A nanobody against a GIY-YIG domain protein

The target was a GIY-YIG domain-containing protein from Chitinophagaceae, and the sequence used may represent just one of its domains. Its site was a largely helical surface with aromatic, aliphatic and charged side chains.

Target sequence: MIYTVYILFAPQYNKHYTGFTTDLELRLKSHNEFGKDWTARYRPWKLIYTKEFDTKALAMAFEKWLKTGVGRDFVKTLPH

Starting nanobody: DVQLVESGGGLVNPGGSLRLSCAASGRNASSYDMGWFRQAPGKEREFVVAISPLGFTVDAVSLEGRFTISRDNAKNTVYLQINSLRPEDTAVYYCASYEGGDSGDYTDLDENAYWGQGTLVTVSS

The two are predicted to dock like this:
């Protein structure tokens, strides 16, 4: 099972979202089309980063790390 | 409080390699995220690479993987290996420690980094 950590960017609101999933295509459609969580109010979302992991534990740990000050500095270096 | 002391800078030829060191001291220094930044003359300080206590790393995409961070927790030291050096890599390199970033969210709560004094790397042109 492959777990994908991803970062989204909402250009109109200058917002980022970090998460992980086992089905990236479906999860992106949820964020941009049919989902009802808070990310729905900031559509559209652009995918700017992915990294794959073999275990849920590693993906969760990396996602949490990206949500720290290190992640903020790293995200600034990505193509938006 | 954390104190950071960089070393290893100097003059190198294009295509060469250099290893920078950052010795950290202070309470719980091994439990912090550590990173490297650089500032070329007349430019803003930019992110280079960072490492977590668990060994996760991220690096600036524009640097094409030429910069590798590692850490030795027994010595409370992080290293920056710089390969295939280019003249545009000439800068003062700063070690940084991310403290106080216990929040897991992208928020306005950062700004709690400790910085070293920097070490100059000059790549001859």
């Amino acid at each position: 099972m492959i777990y994908t950590v991803y970062i989204l960017f909402a250009p109109q609101y200058n917002k980022h979202y970090t998460g992980f999933t086992t089905d990236l295509e479906l999860r992106l459609k949820s964020h941009n089309e049919f989902g009802k969580d808070w990310t729905a109010r900031y559509r559209p979302w652009k995918l700017i980063y992915t990294k794959e992991f073999d275990t849920k534990a590693l993906a969760m740990a990396f996602e949490k790390w990206l949500k720290t000050g290190v992640g903020r500095d790293f995200v600034k270096t990505l193509p938006h | 409080d954390v104190q950071l002391v960089e070393s290893g800078g100097g003059l190198v030829n294009p295509g060469g390699s250099l290893r920078l060191s950052c010795a950290a001291s202070g309470r719980n220094a091994s439990s912090y995220d550590m990173g490297w930044f650089r500032q070329a003359p007349g430019k803003e300080r930019e992110f280079v690479v960072a490492i977590s206590p668990l060994g996760f790393t991220v690096d600036a995409v524009s640097l094409e993987g030429r910069f590798t961070i590692s850490r030795d927790n027994a010595k409370n030291t992080v290293y920056l290996q710089i390969n295939s050096l280019r003249p545009e890599d000439t800068a003062v390199y700063y070690c940084a420690s991310y403290e106080g970033g216990d929040s897991g969210d992208y928020t306005d709560l950062d700004e709690n980094a400790y910085w070293g004094q920097g070490t100059l790397v000059t790549v001859s042109s």

All structures and binding effects described here were computational predictions, and none was measured in a laboratory. Residues are numbered sequentially along each chain, without an antibody numbering scheme.

The site's helical portion ran from target Leu58 to Thr77, joined by Phe53 on a strand and Leu78 in a loop. The nanobody met it with all three binding loops (CDR1, CDR2 and CDR3) and part of its framework. Each variant was made from and compared with the best design so far, called the template.

The first variant, Phe56→Lys in CDR2, was predicted to bind far more weakly. The binder's phenylalanine had lain against target Phe53, Leu58, Ala61, Phe62 and Trp65, whereas the lysine variant could not be placed reliably on the target. A flexible, charged chain was presumably a poor substitute for a ring in this hydrophobic patch.

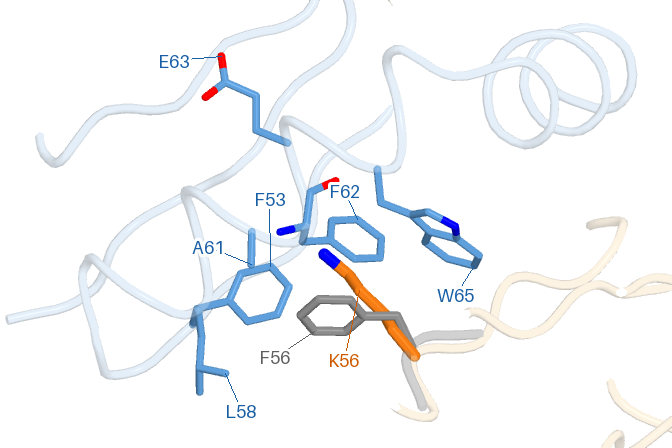
Phe56→Lys overlaid on the earlier pose near target Phe53, Phe62 and Trp65, with the old side chain gray, the new one orange and target residues blue. Each close-up shows one of several predicted models, with close polar atoms joined by dashes; the text counts only contacts that most of the models share.

Ser52→Ile, also in CDR2, came out far behind in the prediction. Serine had sat against target Trp65, and with isoleucine no dependable binding arrangement emerged. Although a tryptophan often welcomes hydrophobic neighbors, there may have been no room for this larger, branched one.

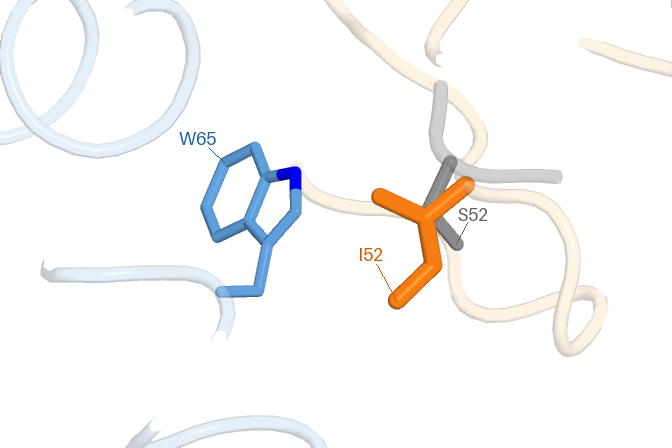
Ser52→Ile beside target Trp65.

With Asp33→Met in CDR1, predicted affinity decreased sharply. Aspartate had hydrogen-bonded to target Trp65 and rested against both it and Val70. The variant's position on the target was uncertain, but methionine's extra length and weak hydrogen bonding offered a plausible explanation.

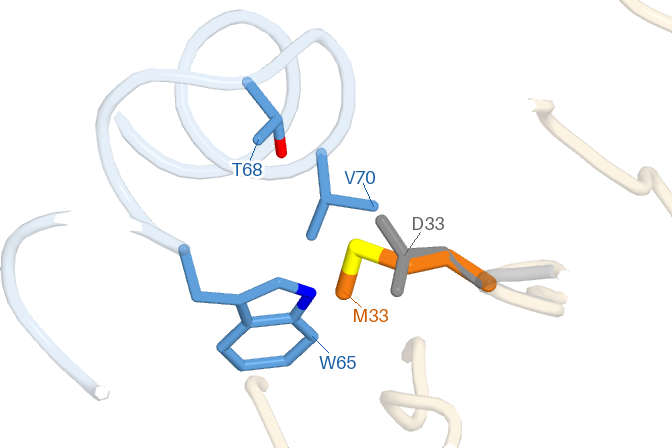
Asp33→Met overlaid on the earlier pose near target Trp65, Thr68 and Val70.

Leu109→Gly in CDR3 was expected to help, and it gave a new template. Leucine had made no lasting contact with the target, and glycine only grazed target Arg72. So small a change in contacts did not explain the gain.

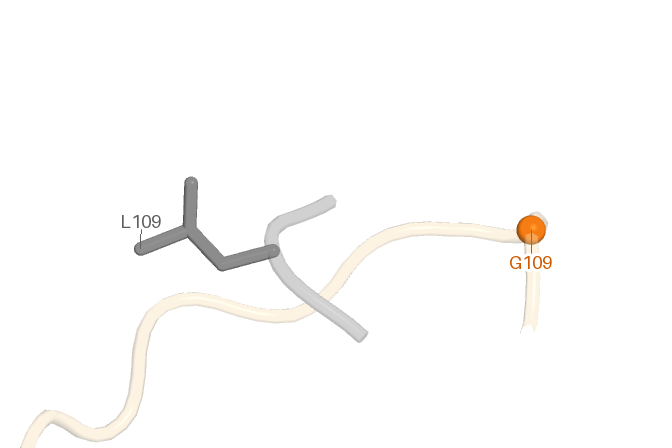
Leu109→Gly, with the old binder overlaid on the new pose.

The Phe56→Ile variant was expected to be a much weaker binder. In place of the CDR2 ring's fit against target Phe62, Trp65 and their neighbors, there was no trustworthy model of the complex. Taken with the lysine result, this suggested that the patch needed a broad, flat side chain, and that hydrophobicity alone was insufficient.

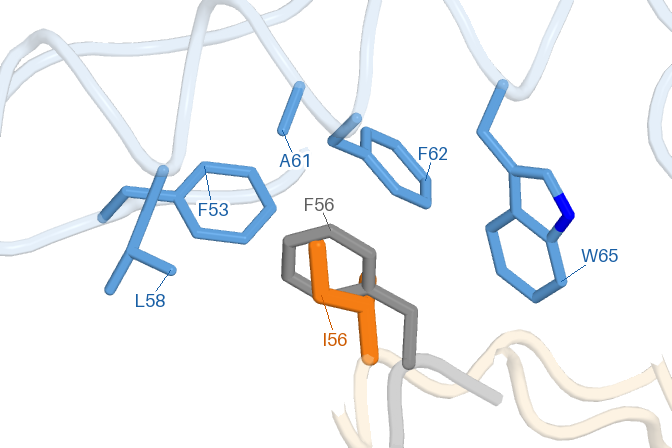
Phe56→Ile among target Phe53, Leu58, Ala61, Phe62 and Trp65.

Tyr106→Gly in CDR3 came out ahead in the prediction and was carried forward. Tyrosine had leaned on target Arg72, while glycine made no persistent contact. That interaction was evidently dispensable, though its loss did not account for the improvement. Glycine may have let the loop settle differently.

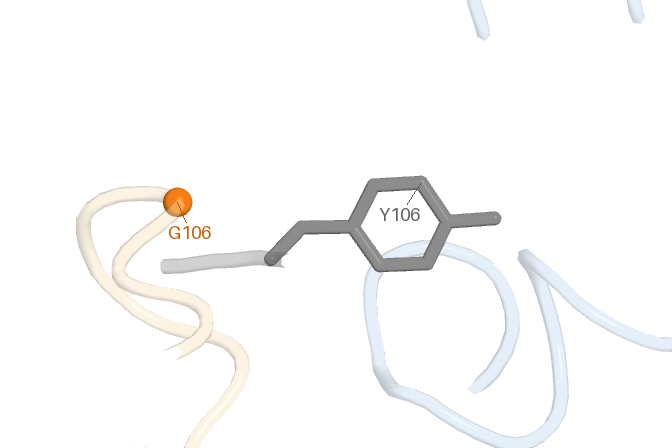
Tyr106→Gly, with the old binder overlaid on the new pose.

The next variant combined Ser52→Val and Thr57→Asn in CDR2 with Tyr98→His and Gly101→Pro in CDR3, and was predicted to bind much more weakly. In the template, Ser52 had met target Trp65, and Tyr98 had covered target Gly69, Val70 and Asp73, hydrogen-bonding to the last. Binder Thr57 and Gly101 had only skimmed the surface. The variant had no reliable placement, and no single replacement could be blamed, although valine shared isoleucine's branched shape.

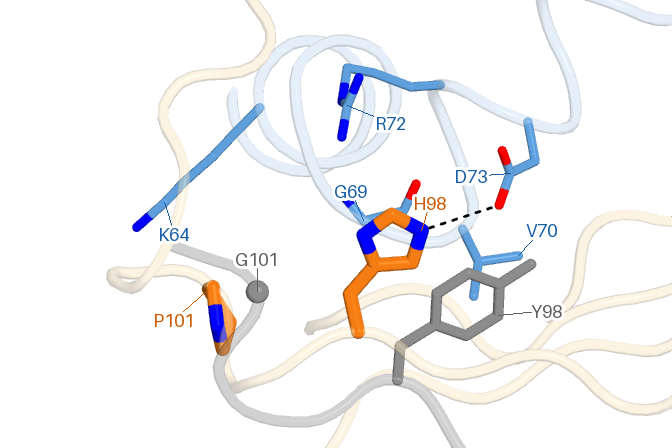
Tyr98→His and Gly101→Pro near target Gly69, Val70, Arg72 and Asp73.

Predicted affinity increased with Asp33→Ser in CDR1, which entered the template. Serine kept the hydrogen bond to target Trp65 while giving up aspartate's packing against Trp65 and Val70. Binder Phe56 also regained contact with target Phe53, which had lapsed since the start. Set beside methionine, this suggested that the position suited a short polar group, perhaps better still an uncharged one next to a hydrophobic surface.

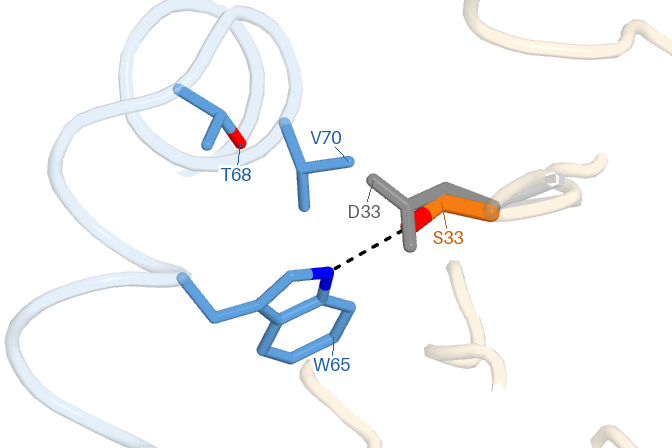
Asp33→Ser near target Trp65, Thr68 and Val70.

Glu111→Asp in CDR3 left predicted affinity about the same and was not kept. Neither residue engaged the target consistently, and shortening the side chain preserved its charge.

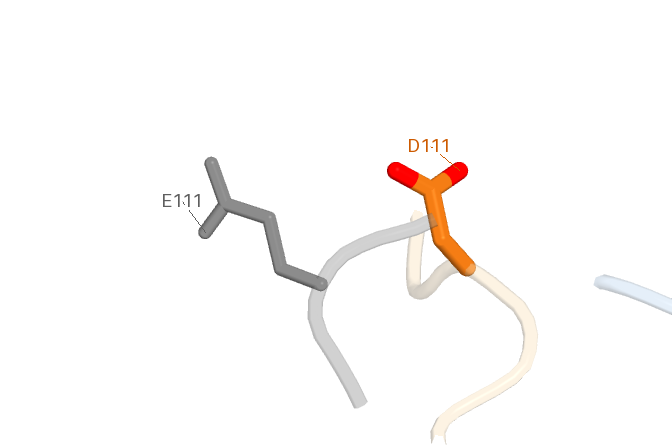
Glu111→Asp, with the old binder overlaid on the new pose.

Ser52→Thr was expected to hurt badly. Where the CDR2 serine had nestled against target Trp65, threonine left the binding geometry unresolved. It retained the hydroxyl and added only a methyl group, so, as with isoleucine, branching close to the backbone probably crowded a tight space.

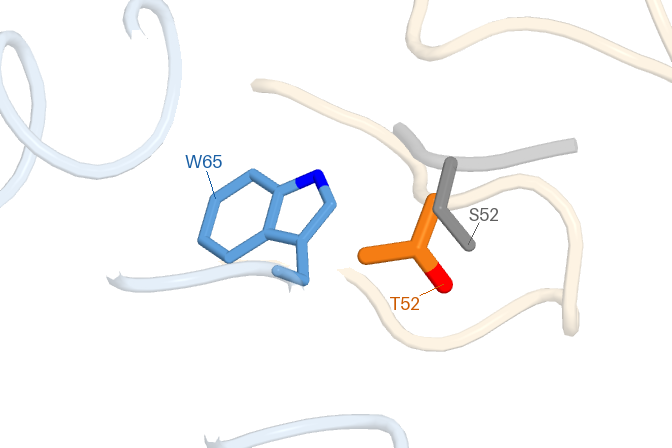
Ser52→Thr beside target Trp65.

Asp108→Tyr in CDR3 came out roughly level in the prediction, so the template stood. A faint contact with target Arg72 gave way to equally faint ones with Thr68 and Gly69. Binder Tyr98 stopped packing against target Asp73, and the added ring brought no apparent net benefit.

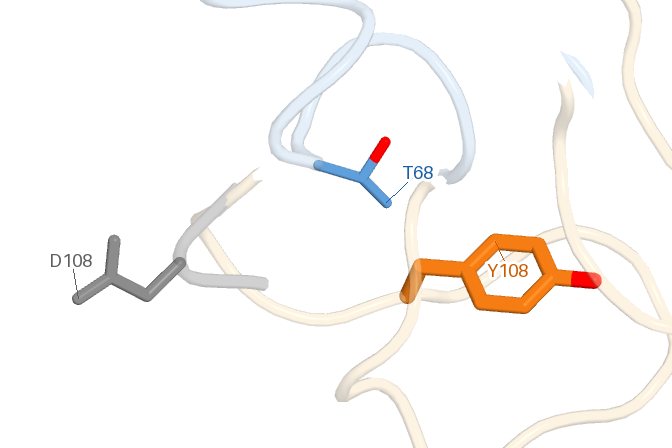
Asp108→Tyr near target Thr68, with the old binder overlaid on the new pose.

A variant carrying Ser33→Gln in CDR1 and Ser52→Phe, Phe56→Tyr and Asp59→Thr in CDR2 was expected to be a far weaker binder. The old residues at 33, 52 and 56 had all contacted target Trp65, while Asp59 had brushed target Phe74 and Thr77. No credible complex was obtained. Enlarging several neighbors of the tryptophan at once may have overfilled the site, but their effects could not be separated.

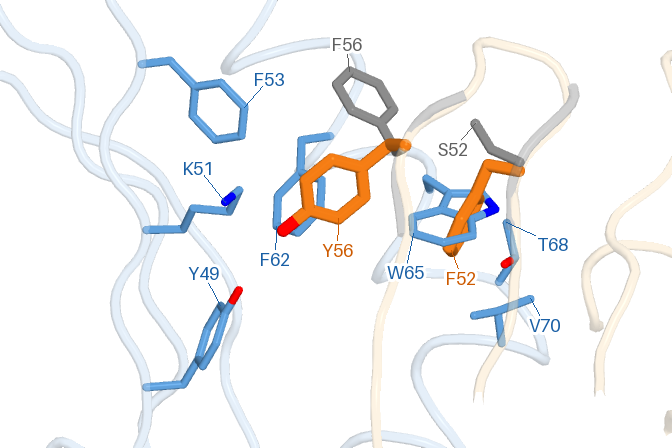
Phe56→Tyr and Ser52→Phe overlaid on the earlier pose near target Phe53, Phe62, Trp65 and Val70.

With Tyr98→Phe in CDR3, the nanobody was predicted to bind more weakly. Removing the hydroxyl cost the hydrogen bond to target Asp73 and the packing against Gly69 and Asp73, leaving the ring on Val70 alone. Binder Ala50 also lost touch with target Val70. The hydroxyl therefore seemed to hold the ring in place as well as supplying a bond.

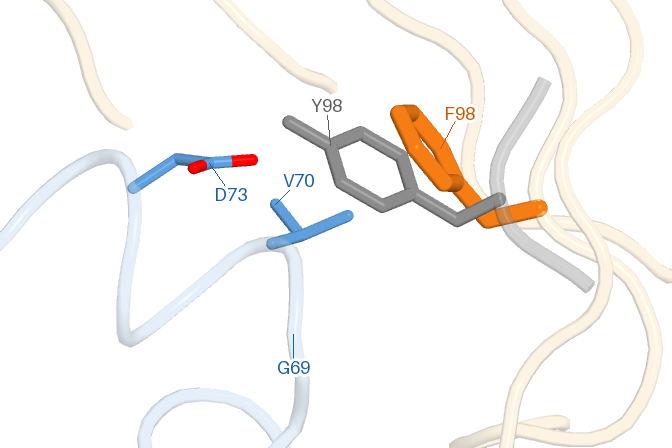
Tyr98→Phe near target Gly69, Val70 and Asp73.

Tyr98→Gly came out behind in the prediction. Glycine maintained none of tyrosine's contacts with target Gly69, Val70 and Asp73, and the binder's framework Phe47 lost its contact with target Thr77. Both replacements at this position pointed to the value of a ring that could also donate a hydrogen bond.

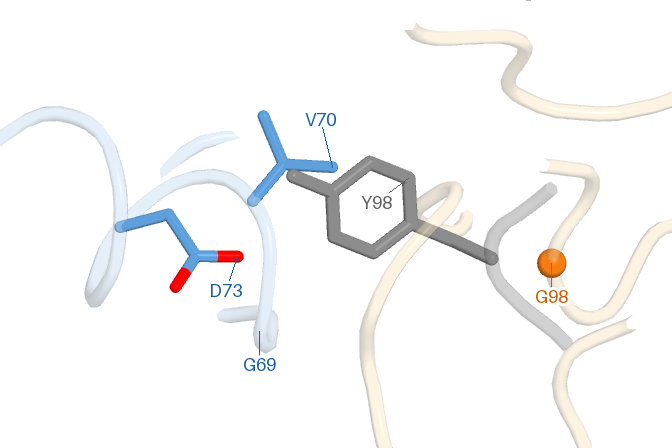
Tyr98→Gly near target Gly69, Val70 and Asp73.

Ser33→Asp in CDR1, together with Ile51→Val, Phe56→Tyr and Val58→Asp in CDR2, decreased predicted affinity greatly. Binder Val58 had packed against target Phe62, Trp65 and Phe74, while Ile51 had only grazed Trp65. The variant could not be positioned with confidence. Burying a charge among those rings was a likely cost, but the variant also undid the earlier gain at 33 and altered the ring at 56, so the cause remained open.

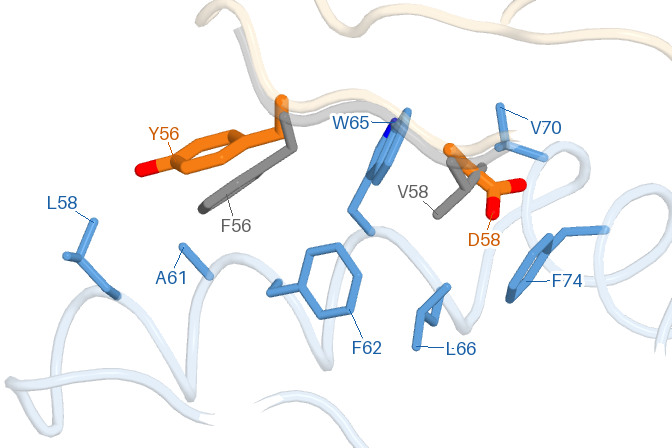
Val58→Asp and Phe56→Tyr overlaid on the earlier pose near target Phe62, Trp65 and Phe74.

Thr57→Ile in CDR2 was expected neither to help nor to hurt appreciably, and was set aside. Threonine had lightly touched target Phe62 and Trp65, and isoleucine lightly touched only Trp65. Although it lay between binder Phe56 and Val58, this side chain apparently contributed little.

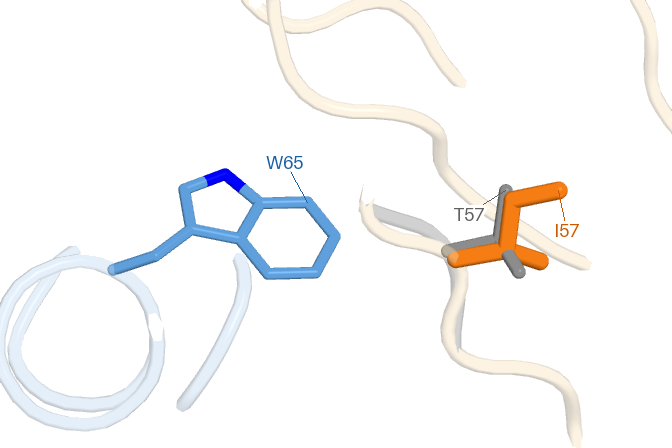
Thr57→Ile beside target Trp65.

Ala29→Val in CDR1, combined with Thr107→Pro, Asp108→Tyr and Glu111→Asp in CDR3, was predicted to bind more tightly and became the template. Position 108 brushed target Arg72 both before and after, and the others made no sustained contact, so the contacts offered no explanation. The replacements at 108 and 111 had each been neutral alone. Proline might have stiffened the loop, but the gain could be assigned only to the whole set.

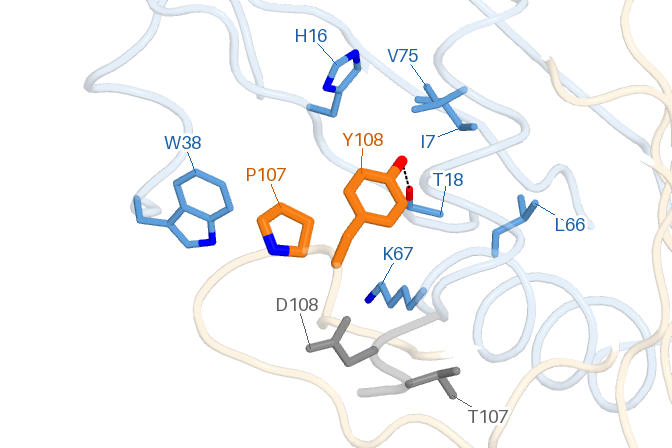
Asp108→Tyr and Thr107→Pro, with the old binder overlaid on the new pose and target residues including Trp38, Leu66 and Lys67.

Gly109→Gln in CDR3 made no real difference to predicted affinity and was not adopted. Glutamine added a glancing contact with target Gly69 to the one with Arg72, and binder Asp111 gained a hydrogen bond to the backbone of target Gly69. An extra bond at the edge of the site thus did not guarantee a better prediction.

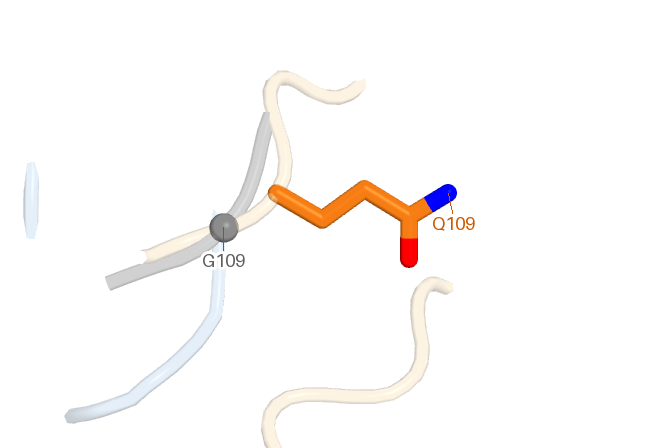
Gly109→Gln in the binder's CDR3.

The best design overall carried Ala29→Val, Asp33→Ser, Tyr106→Gly, Thr107→Pro, Asp108→Tyr, Leu109→Gly and Glu111→Asp. It was expected to be a much stronger binder than the starting nanobody, and its interface was modelled with confidence.

Final nanobody: DVQLVESGGGLVNPGGSLRLSCAASGRNVSSYSMGWFRQAPGKEREFVVAISPLGFTVDAVSLEGRFTISRDNAKNTVYLQINSLRPEDTAVYYCASYEGGDSGDGPYGDDNAYWGQGTLVTVSS

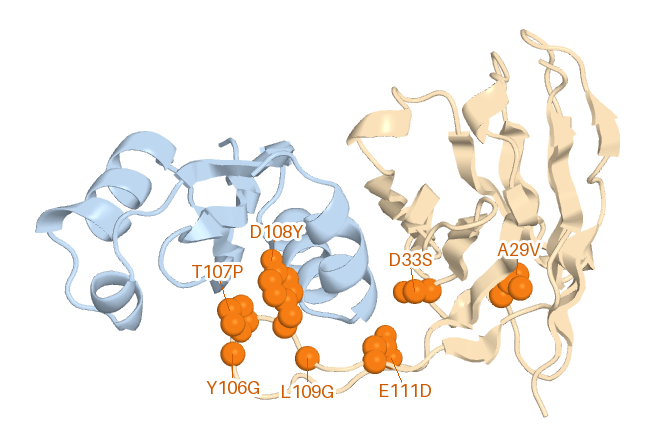
The final complex, with the target pale blue, the binder pale orange and side chains that differ from the start as orange spheres.

The predictions favored a close fit around target Trp65. On the binder, that meant phenylalanine at 56 to cover the hydrophobic patch, a small, unbranched serine at 52, and a short hydrogen-bonding residue at 33, where serine outdid aspartate. They also favored tyrosine at 98, lying over target Gly69 and Val70 and bonding to Asp73. Binder Ala50 and Val58 completed the hydrophobic contact, while framework Phe37, Phe47 and Ala60 covered the region of target Asp73, Phe74 and Thr77, though none of these was tested alone.

The changes to avoid, according to the predictions, were lysine or isoleucine at 56, branching at 52, a long nonpolar chain at 33, loss of the hydroxyl at 98 and, less certainly, a charge at 58. The CDR3 stretch from 106 to 111 offered the most freedom, and there the predictions preferred glycine to the original bulky residues at 106 and 109.